# Side-chain swaps in a nanobody against the protease Prp

The nanobody covers a largely helical surface of Prp, a ribosomal processing cysteine protease from Bacillota. Acidic, basic and hydrophobic side chains mingle there, bordered by strands and loops. All structures and binding effects described here are computed, and none is measured.

Target sequence: MTRVQIFTTRDGLCRSFTCKGHTDYTTEGADIVCAGVSAIVISTINSLEDLLHEDIEVDYDKVNGGDITVNVNRDLSEKGQFLIDHMIYGLEWIQRQYGRKYLSYEIKEV

Starting nanobody: QVQLQESGGGLVQAGGSLRLSCAASGRISSDADMGWYRQAPGKERELVATILEGGYLIYADSVRGRFTIARDNAKNTVYLQMNSLNPEDTAVYYCNANDYDEDIGVSYDYWGQGTQVTVSS

Predicted starting complex, target first:
């Protein structure tokens, strides 16, 4: 199961997010969900860095199957926050389509 | 079974305001996603605003700054305050709830019948 956690201020500004765990490749639905989540999360990170030049810090843990931690060093621009909304909405639709068996995401106030 | 009932639609002049309400009957968790979608004639249904788990708010870009979504968990009701309305906001507005049942591990997707909002120029 893939777990995504998004940490926001009371006003909804993203401060960090993590993507941890990988889906077991022995099930067909698990492969599709894992690929979809990875594409959404990685595309969001790359867009924040390469398209918007946001001040984020990406930590990639190769020992644990590529766990990702992103810390936001400076408040995201409006476009940056829209990319976070886009990521969350994409995860929501994956979860609606496949249930919470393969993907669990939560949004926590910090 | 959960039933969603919209109210508050109607005819309003451009620049005006309306407040939509959606009351949920039956068993729905306080963590359920609740929100609003709309469909204009000849167009696909589109997101207006939704409140996700934890109170996270998502607005379509076309309504940001003009519409406000709020939820009253004690009344199982979600509201859409619509200000500065223009003719492009004319549509049937549908309430949506998506509720995950942890006991059986499935998501339930509920839709209201819709309420018409018409903005005249």
């Amino acid at each position: 199961m893939t777990r995504v956690q998004i940490f926001t201020t009371r006003d909804g500004l993203c401060r960090s997010f993590t993507c941890k765990g990988h889906t077991d490749y022995t099930t067909e639905g698990a492969d599709i969900v894992c690929a979809g989540v990875s594409a959404i999360v990685i595309s969001t990170i790359n867009s924040l860095e390469d398209l918007l030049h946001e001040d984020i810090e990406v930590d990639y843990d190769k020992v644990n199957g590529g766990d990702i931690t992103v810390n936001v060093n400076r408040d995201l621009s409006e476009k940056g926050q829209f990319l976070i909304d886009h990521m969350i909405y994409g995860l929501e639709w994956i979860q609606r389509q496949y249930g919470r068996k393969y993907l669990s995401y939560e949004i926590k106030e910090v | 079974q959960v039933q969603l009932q919209e109210s508050g639609g109607g005819l309003v002049q451009a620049g005006g305001s309306l407040r939509l309400s959606c009351a949920a009957s039956g068993r729905i968790s306080s963590d359920a996603d609740m929100g609003w979608y709309r469909q204009a004639p000849g167009k696909e249904r589109e997101l207006v605003a939704t409140i996700l788990e934890g109170g996270y708010l998502i607005y379509a870009d076309s309504v940001r700054g003009r519409f406000t979504i709020a939820r009253d968990n004690a009344k199982n009701t979600v509201y859409l305050q619509m200000n500065s309305l223009n003719p492009e906001d004319t549509a049937v507005y549908y309430c949506n709830a998506n509720d995950y049942d942890e006991d059986i591990g499935v998501s339930y997707d509920y839709w209201g019948q819709g309420t018409q909002v018409t903005v005249s120029s």

Numbering is sequential along each chain, and every swap is in the nanobody. Each candidate is built from and compared with the current lead, initially the starting design.

## Tyr56Gln and Ser107Gln

Tyr56Gln with Ser107Gln is predicted to be damaging. In the current lead, Tyr56 of CDR2 rests against target Thr8, Asp85, Ile88 and Ile107 and hydrogen-bonds to Gln81 and Asp85, while Ser107 of CDR3 has no lasting contact. Glutamine lacks tyrosine's ring, a plausible cost, but the candidate cannot be placed reliably and neither swap is isolated.

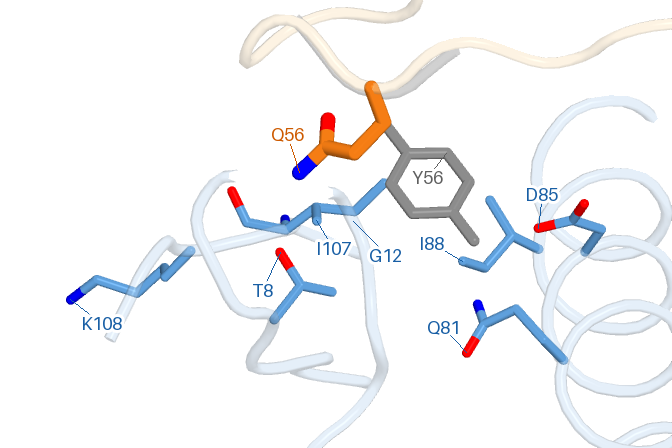
Tyr56Gln overlaid on the earlier pose, with the old side chain gray, the new one orange and target residues, including Gln81, Asp85 and Ile88, blue. These views use one predicted model apiece and draw its polar contacts as dashes; the text goes by what most predictions agree on, which may be fewer bonds.

## Asn96Gln and Tyr100Asp

The calculation disfavors Asn96Gln with Tyr100Asp. In CDR3, Asn96 hydrogen-bonds to target Arg96, and Tyr100 lies against target Arg100. Lengthening the amide or losing the ring could each matter, but no dependable pose emerges to show the new contacts.

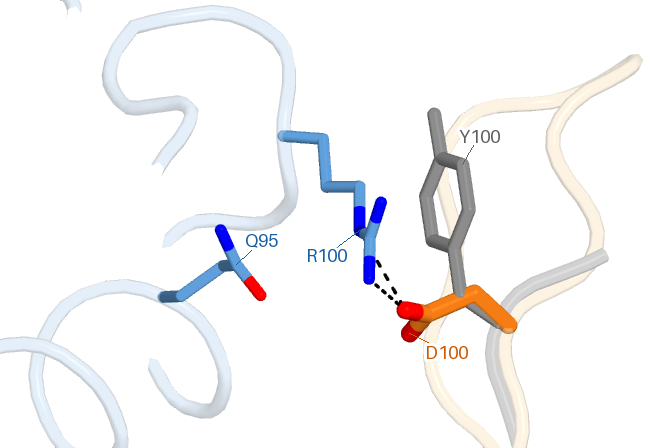
Tyr100Asp with target Gln95 and Arg100.

## Ile58Tyr

Ile58Tyr is computed to be unfavorable. Ile58 of CDR2 sits against target Tyr89. The candidate's position is uncertain, but a long, rigid ring may fit poorly where a compact side chain sat.

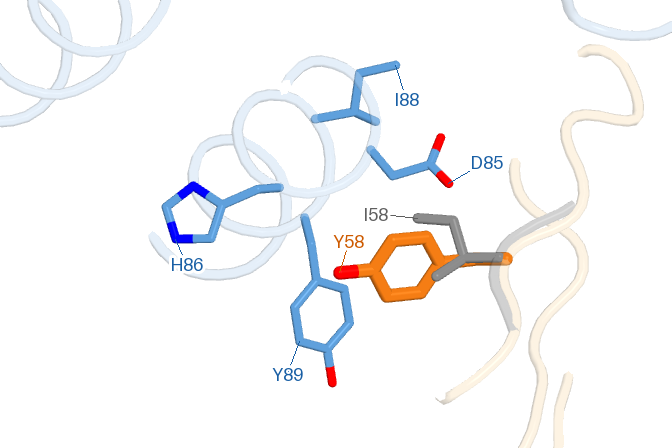
Ile58Tyr overlaid on the earlier pose, near target Asp85, Ile88 and Tyr89.

## Tyr56Met

Tyr56Met is predicted to be damaging, and leaves the binding geometry unresolved. Methionine could suit target Ile88 and Ile107, but cannot reproduce tyrosine's hydrogen bonds to Gln81 and Asp85. Hydrophobicity alone seems insufficient.

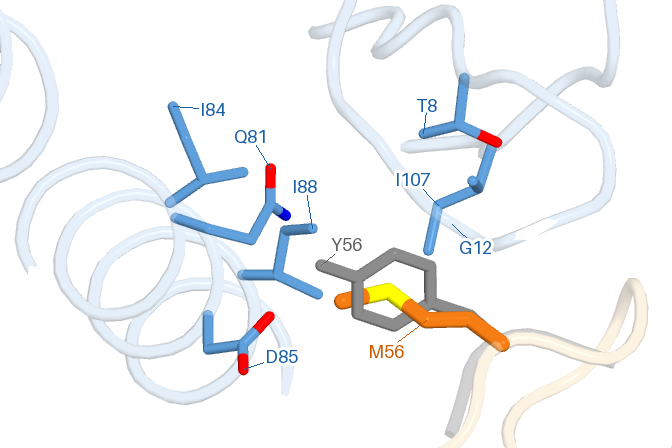
Tyr56Met overlaid on the earlier pose, among target Gln81, Asp85, Ile88 and Ile107.

## Tyr56Asn

Tyr56Asn is disfavored by the calculation, with no trustworthy placement. Asparagine can hydrogen-bond, but is short and offers little surface to the target's isoleucines. Together with methionine, it suggests that this site needs both nonpolar bulk and a polar tip.

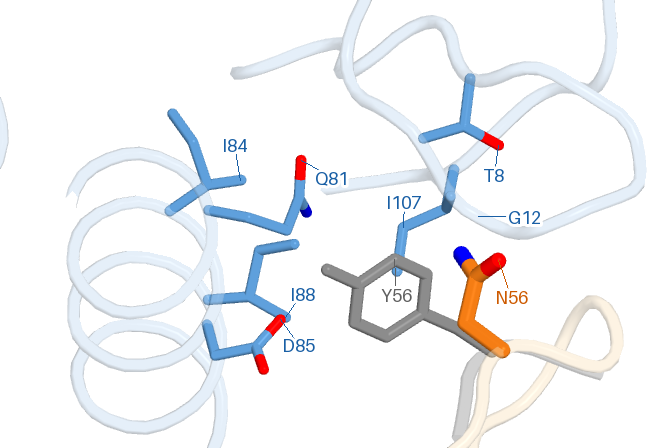
Tyr56Asn overlaid on the earlier pose, among target Gln81, Asp85, Ile88 and Ile107.

## Ile58Met

Ile58Met is computed to be unfavorable. Methionine keeps the hydrophobic character that suits target Tyr89, yet the model finds no convincing pose. Isoleucine's branched, less flexible shape may be what counts.

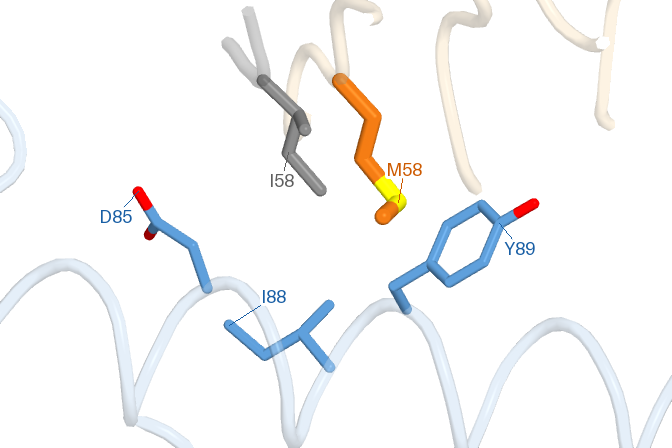
Ile58Met beside target Asp85, Ile88 and Tyr89.

## Tyr56Arg and Tyr100Ile

Combining Tyr56Arg with Tyr100Ile is predicted to be damaging. Arginine could in principle pair with target Asp85, but the candidate gives up the rings that meet target Ile88 and Arg100. Its contacts are unresolved, and either swap could be responsible.

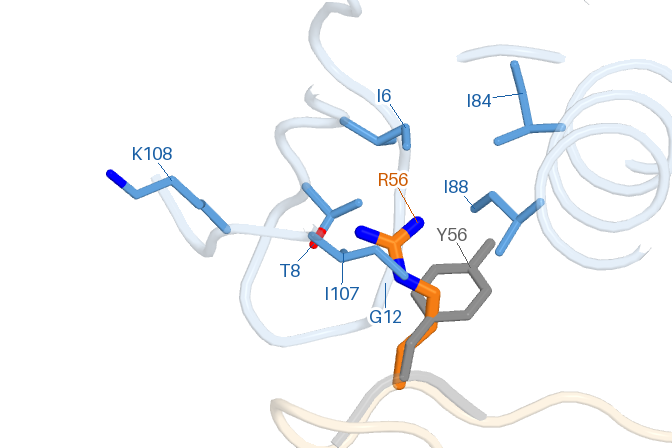
Tyr56Arg overlaid on the earlier pose, near target Thr8, Ile88 and Ile107.

## Ile58Trp

The calculation disfavors Ile58Trp. Tryptophan might stack on target Tyr89, but no reliable arrangement appears. As with tyrosine and methionine, a longer side chain seems a poor substitute for isoleucine.

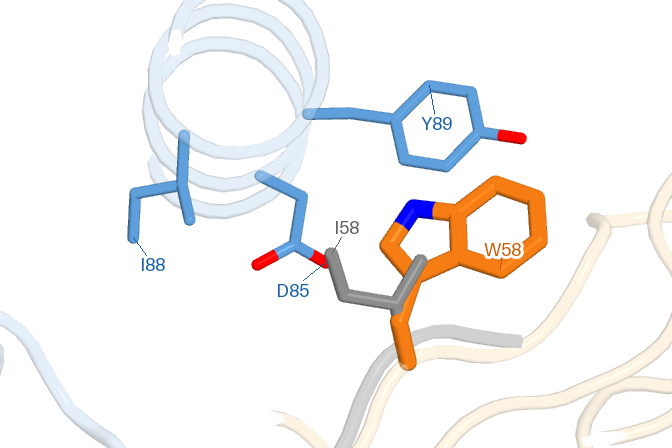
Ile58Trp overlaid on the earlier pose, beside target Asp85, Ile88 and Tyr89.

## Asn98Phe and Ser107Leu

Asn98Phe with Ser107Leu is computed to be unfavorable. The pair adds hydrophobic bulk to CDR3, where Asn98 touches target Arg96 and Ser107 has no steady partner. With the complex poorly defined, contacts do not explain the result.

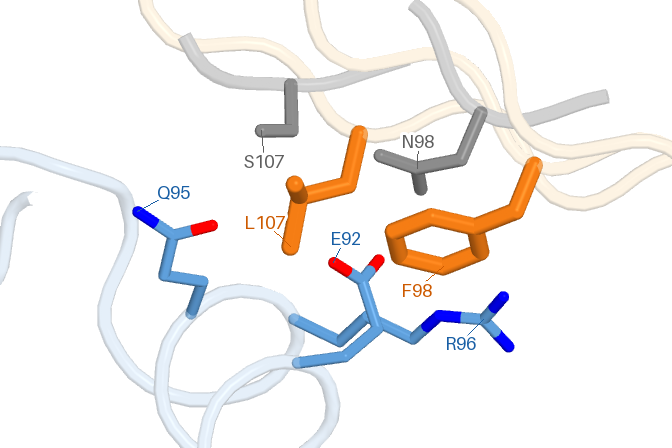
Asn98Phe and Ser107Leu with target Glu92, Gln95 and Arg96.

## Leu52Asn and Asn96Pro

Leu52Asn with Asn96Pro is predicted to be damaging, and the pose becomes uncertain. Leu52 of CDR2 leans on target Glu92, and asparagine offers less nonpolar surface. Proline cannot supply Asn96's side-chain hydrogen bond to target Arg96 and may distort the backbone. These effects cannot be separated.

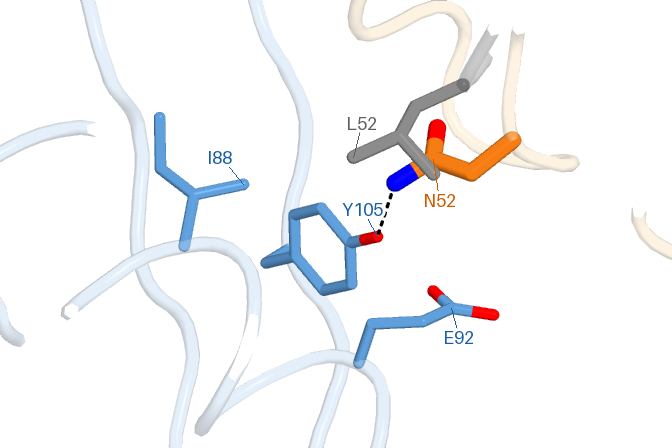
Leu52Asn near target Ile88, Glu92 and Tyr105.

## Tyr56Val and Asn98Arg

Tyr56Val with Asn98Arg is disfavored by the calculation. Valine removes the ring and hydroxyl at position 56, while arginine puts positive charge where Asn98 meets target Arg96. Both are plausible liabilities, though there is no credible pose to check.

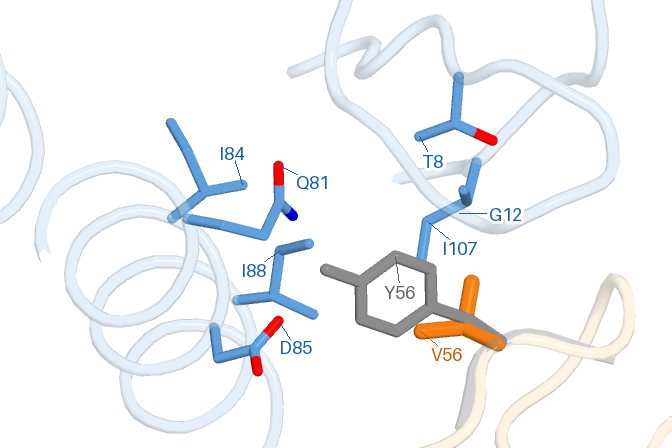
Tyr56Val, from the paired swap, overlaid on the earlier pose near target Asp85, Ile88 and Ile107.

## Tyr56Val

On its own, Tyr56Val is also computed to be unfavorable, so this swap can do harm without Asn98Arg. The nanobody again lacks a reliable placement. Valine is probably too short to cover the target's isoleucines, and its side chain cannot hydrogen-bond.

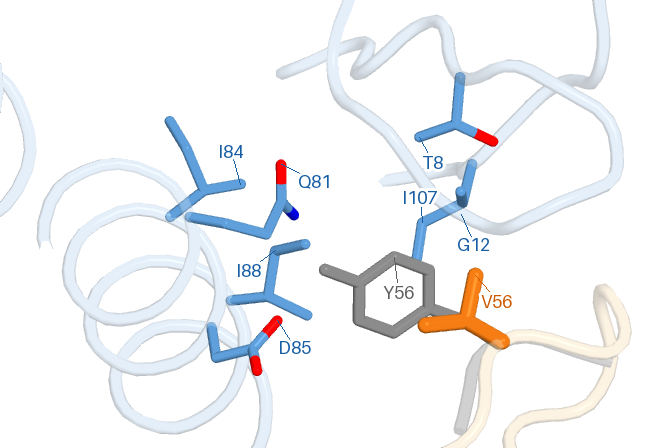
Tyr56Val overlaid on the earlier pose, among target Gln81, Asp85, Ile88 and Ile107.

## Leu52Gly

Leu52Gly is predicted to be damaging. Glycine removes the side chain that rests on target Glu92 and may loosen CDR2. The pose is unresolved, but leucine's shape and packing are plausibly missed.

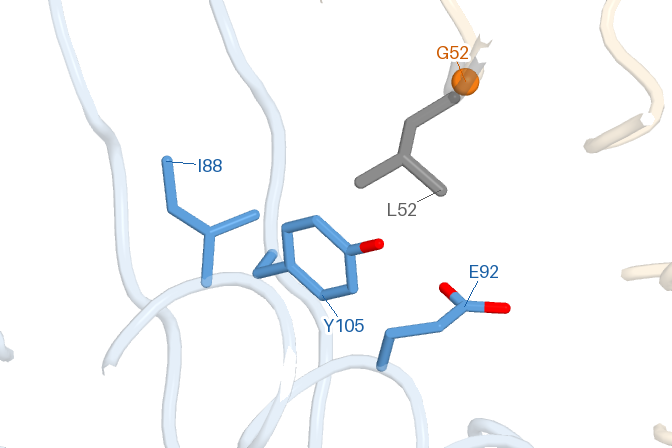
Leu52Gly overlaid on the earlier pose, near target Ile88, Glu92 and Tyr105.

## Leu52Trp and Asp109Ser

The calculation disfavors Leu52Trp with Asp109Ser and cannot settle on a pose. Tryptophan may crowd target Glu92, while serine cannot keep the salt bridge from Asp109 of CDR3 to target Arg96. Either could account for the decline.

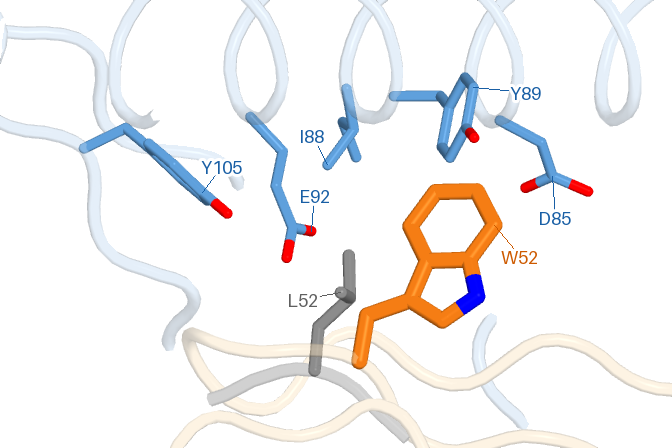
Leu52Trp near target Ile88, Tyr89 and Glu92.

## Ile58Gly and Asn98Asp

Ile58Gly with Asn98Asp is computed to be unfavorable. Glycine removes the side chain facing target Tyr89. Aspartate could attract target Arg96, but Glu92 is also nearby. Without a dependable pose or separate swaps, the cause stays open.

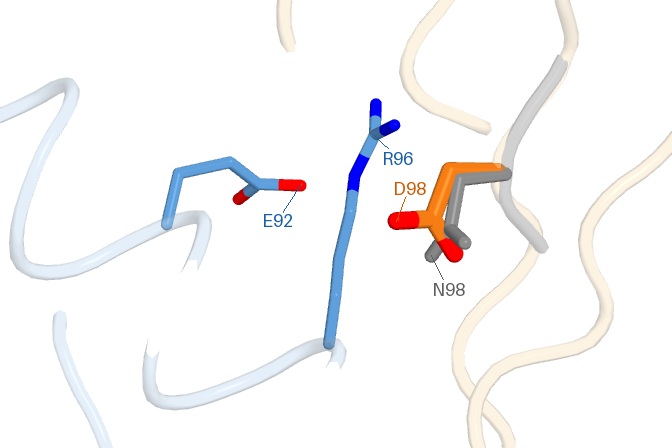
Asn98Asp overlaid on the earlier pose, near target Glu92 and Arg96.

## Tyr100His and Glu102Tyr

Tyr100His with Glu102Tyr is predicted to be strongly advantageous. Previously, Tyr100 lay against target Arg100 and Glu102 had no steady contact. Now both CDR3 rings, His100 and Tyr102, rest on target Arg96, whose flat guanidinium group and aliphatic stem suit aromatic partners.

The pose also shifts. Nanobody Leu52 gains contact with target Tyr89, and Glu53 hydrogen-bonds through its backbone to target Glu92, although their like charges come close. Ile58 leaves target Tyr89, framework Arg64 loses its salt bridge to target Asp85, and Asn98 stops packing against target Arg96.

This candidate alone cannot divide the credit. It becomes the current lead, carrying both swaps forward.

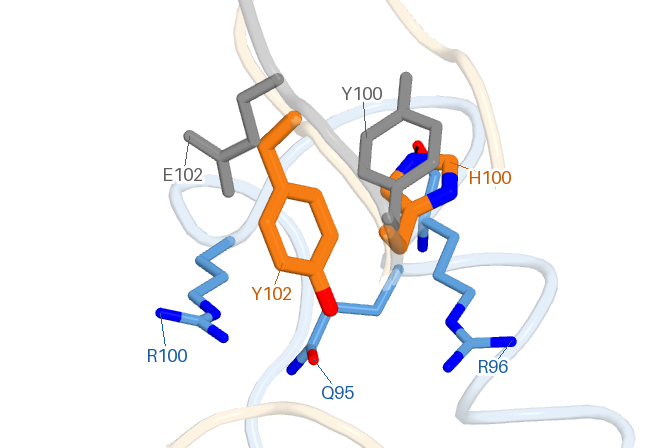
Tyr100His and Glu102Tyr with target Gln95, Arg96 and Arg100, the old nanobody overlaid on the new pose.

## His100Tyr

His100Tyr is strongly favored by the calculation. Histidine rests on target Arg96, whereas tyrosine keeps that contact, reaches Trp93 and hydrogen-bonds to the backbone of Arg96. Its greater reach and hydroxyl plausibly explain the gain. This candidate becomes the current lead, with Tyr102 retained.

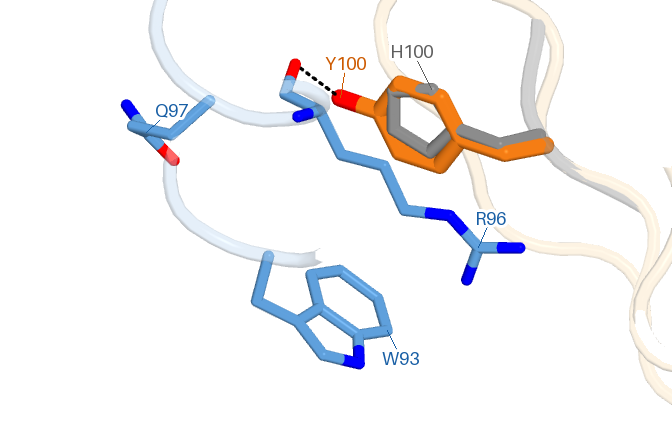
His100Tyr beside target Trp93, Arg96 and Gln97.

## The resulting design

The best design overall is the His100Tyr candidate: QVQLQESGGGLVQAGGSLRLSCAASGRISSDADMGWYRQAPGKERELVATILEGGYLIYADSVRGRFTIARDNAKNTVYLQMNSLNPEDTAVYYCNANDYDYDIGVSYDYWGQGTQVTVSS

Because position 100 is tyrosine again, only Glu102Tyr separates it from the start. That swap is therefore computed to be highly favorable by itself, and the modelled interface is well defined.

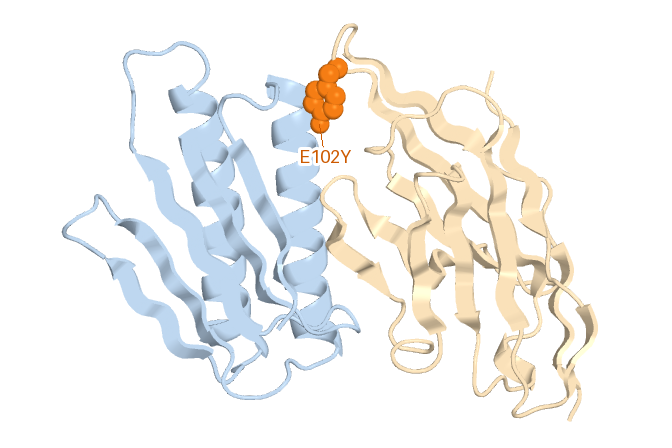
The whole final complex, with the target pale blue, the nanobody pale orange and the side chain that differs from the start as orange spheres.

## What this target wants from a binder

The predictions favor aromatic side chains in CDR3 around the target's arginines. Nanobody Tyr102 lies against target Arg96 and Arg100, and Tyr100 joins it on Arg96 while reaching Trp93. Polar partners complete this patch: nanobody Asn98 hydrogen-bonds to Arg96, Asp33 and Glu53 form salt bridges with it, and Asp31 pairs with Arg100. Additional acids deserve caution, since Asp33 and Glu53 already sit near target Glu92.

In CDR2, the predictions favor tyrosine at 56, with its ring against target Ile6, Ile88 and Ile107 and hydrogen bonds to Gln81 and Asp85. They also support keeping medium-sized, branched hydrophobic residues at 52 and 58. In the final model, Leu52 meets target Ile88 and Tyr89, and Ile58 meets Asp85.

The calculations argue against methionine, asparagine or valine at 56, methionine or large aromatics at 58, and glycine at 52, although these were tested only before the pose shifted. With Tyr102 in place, they also disfavor shortening Tyr100 to histidine.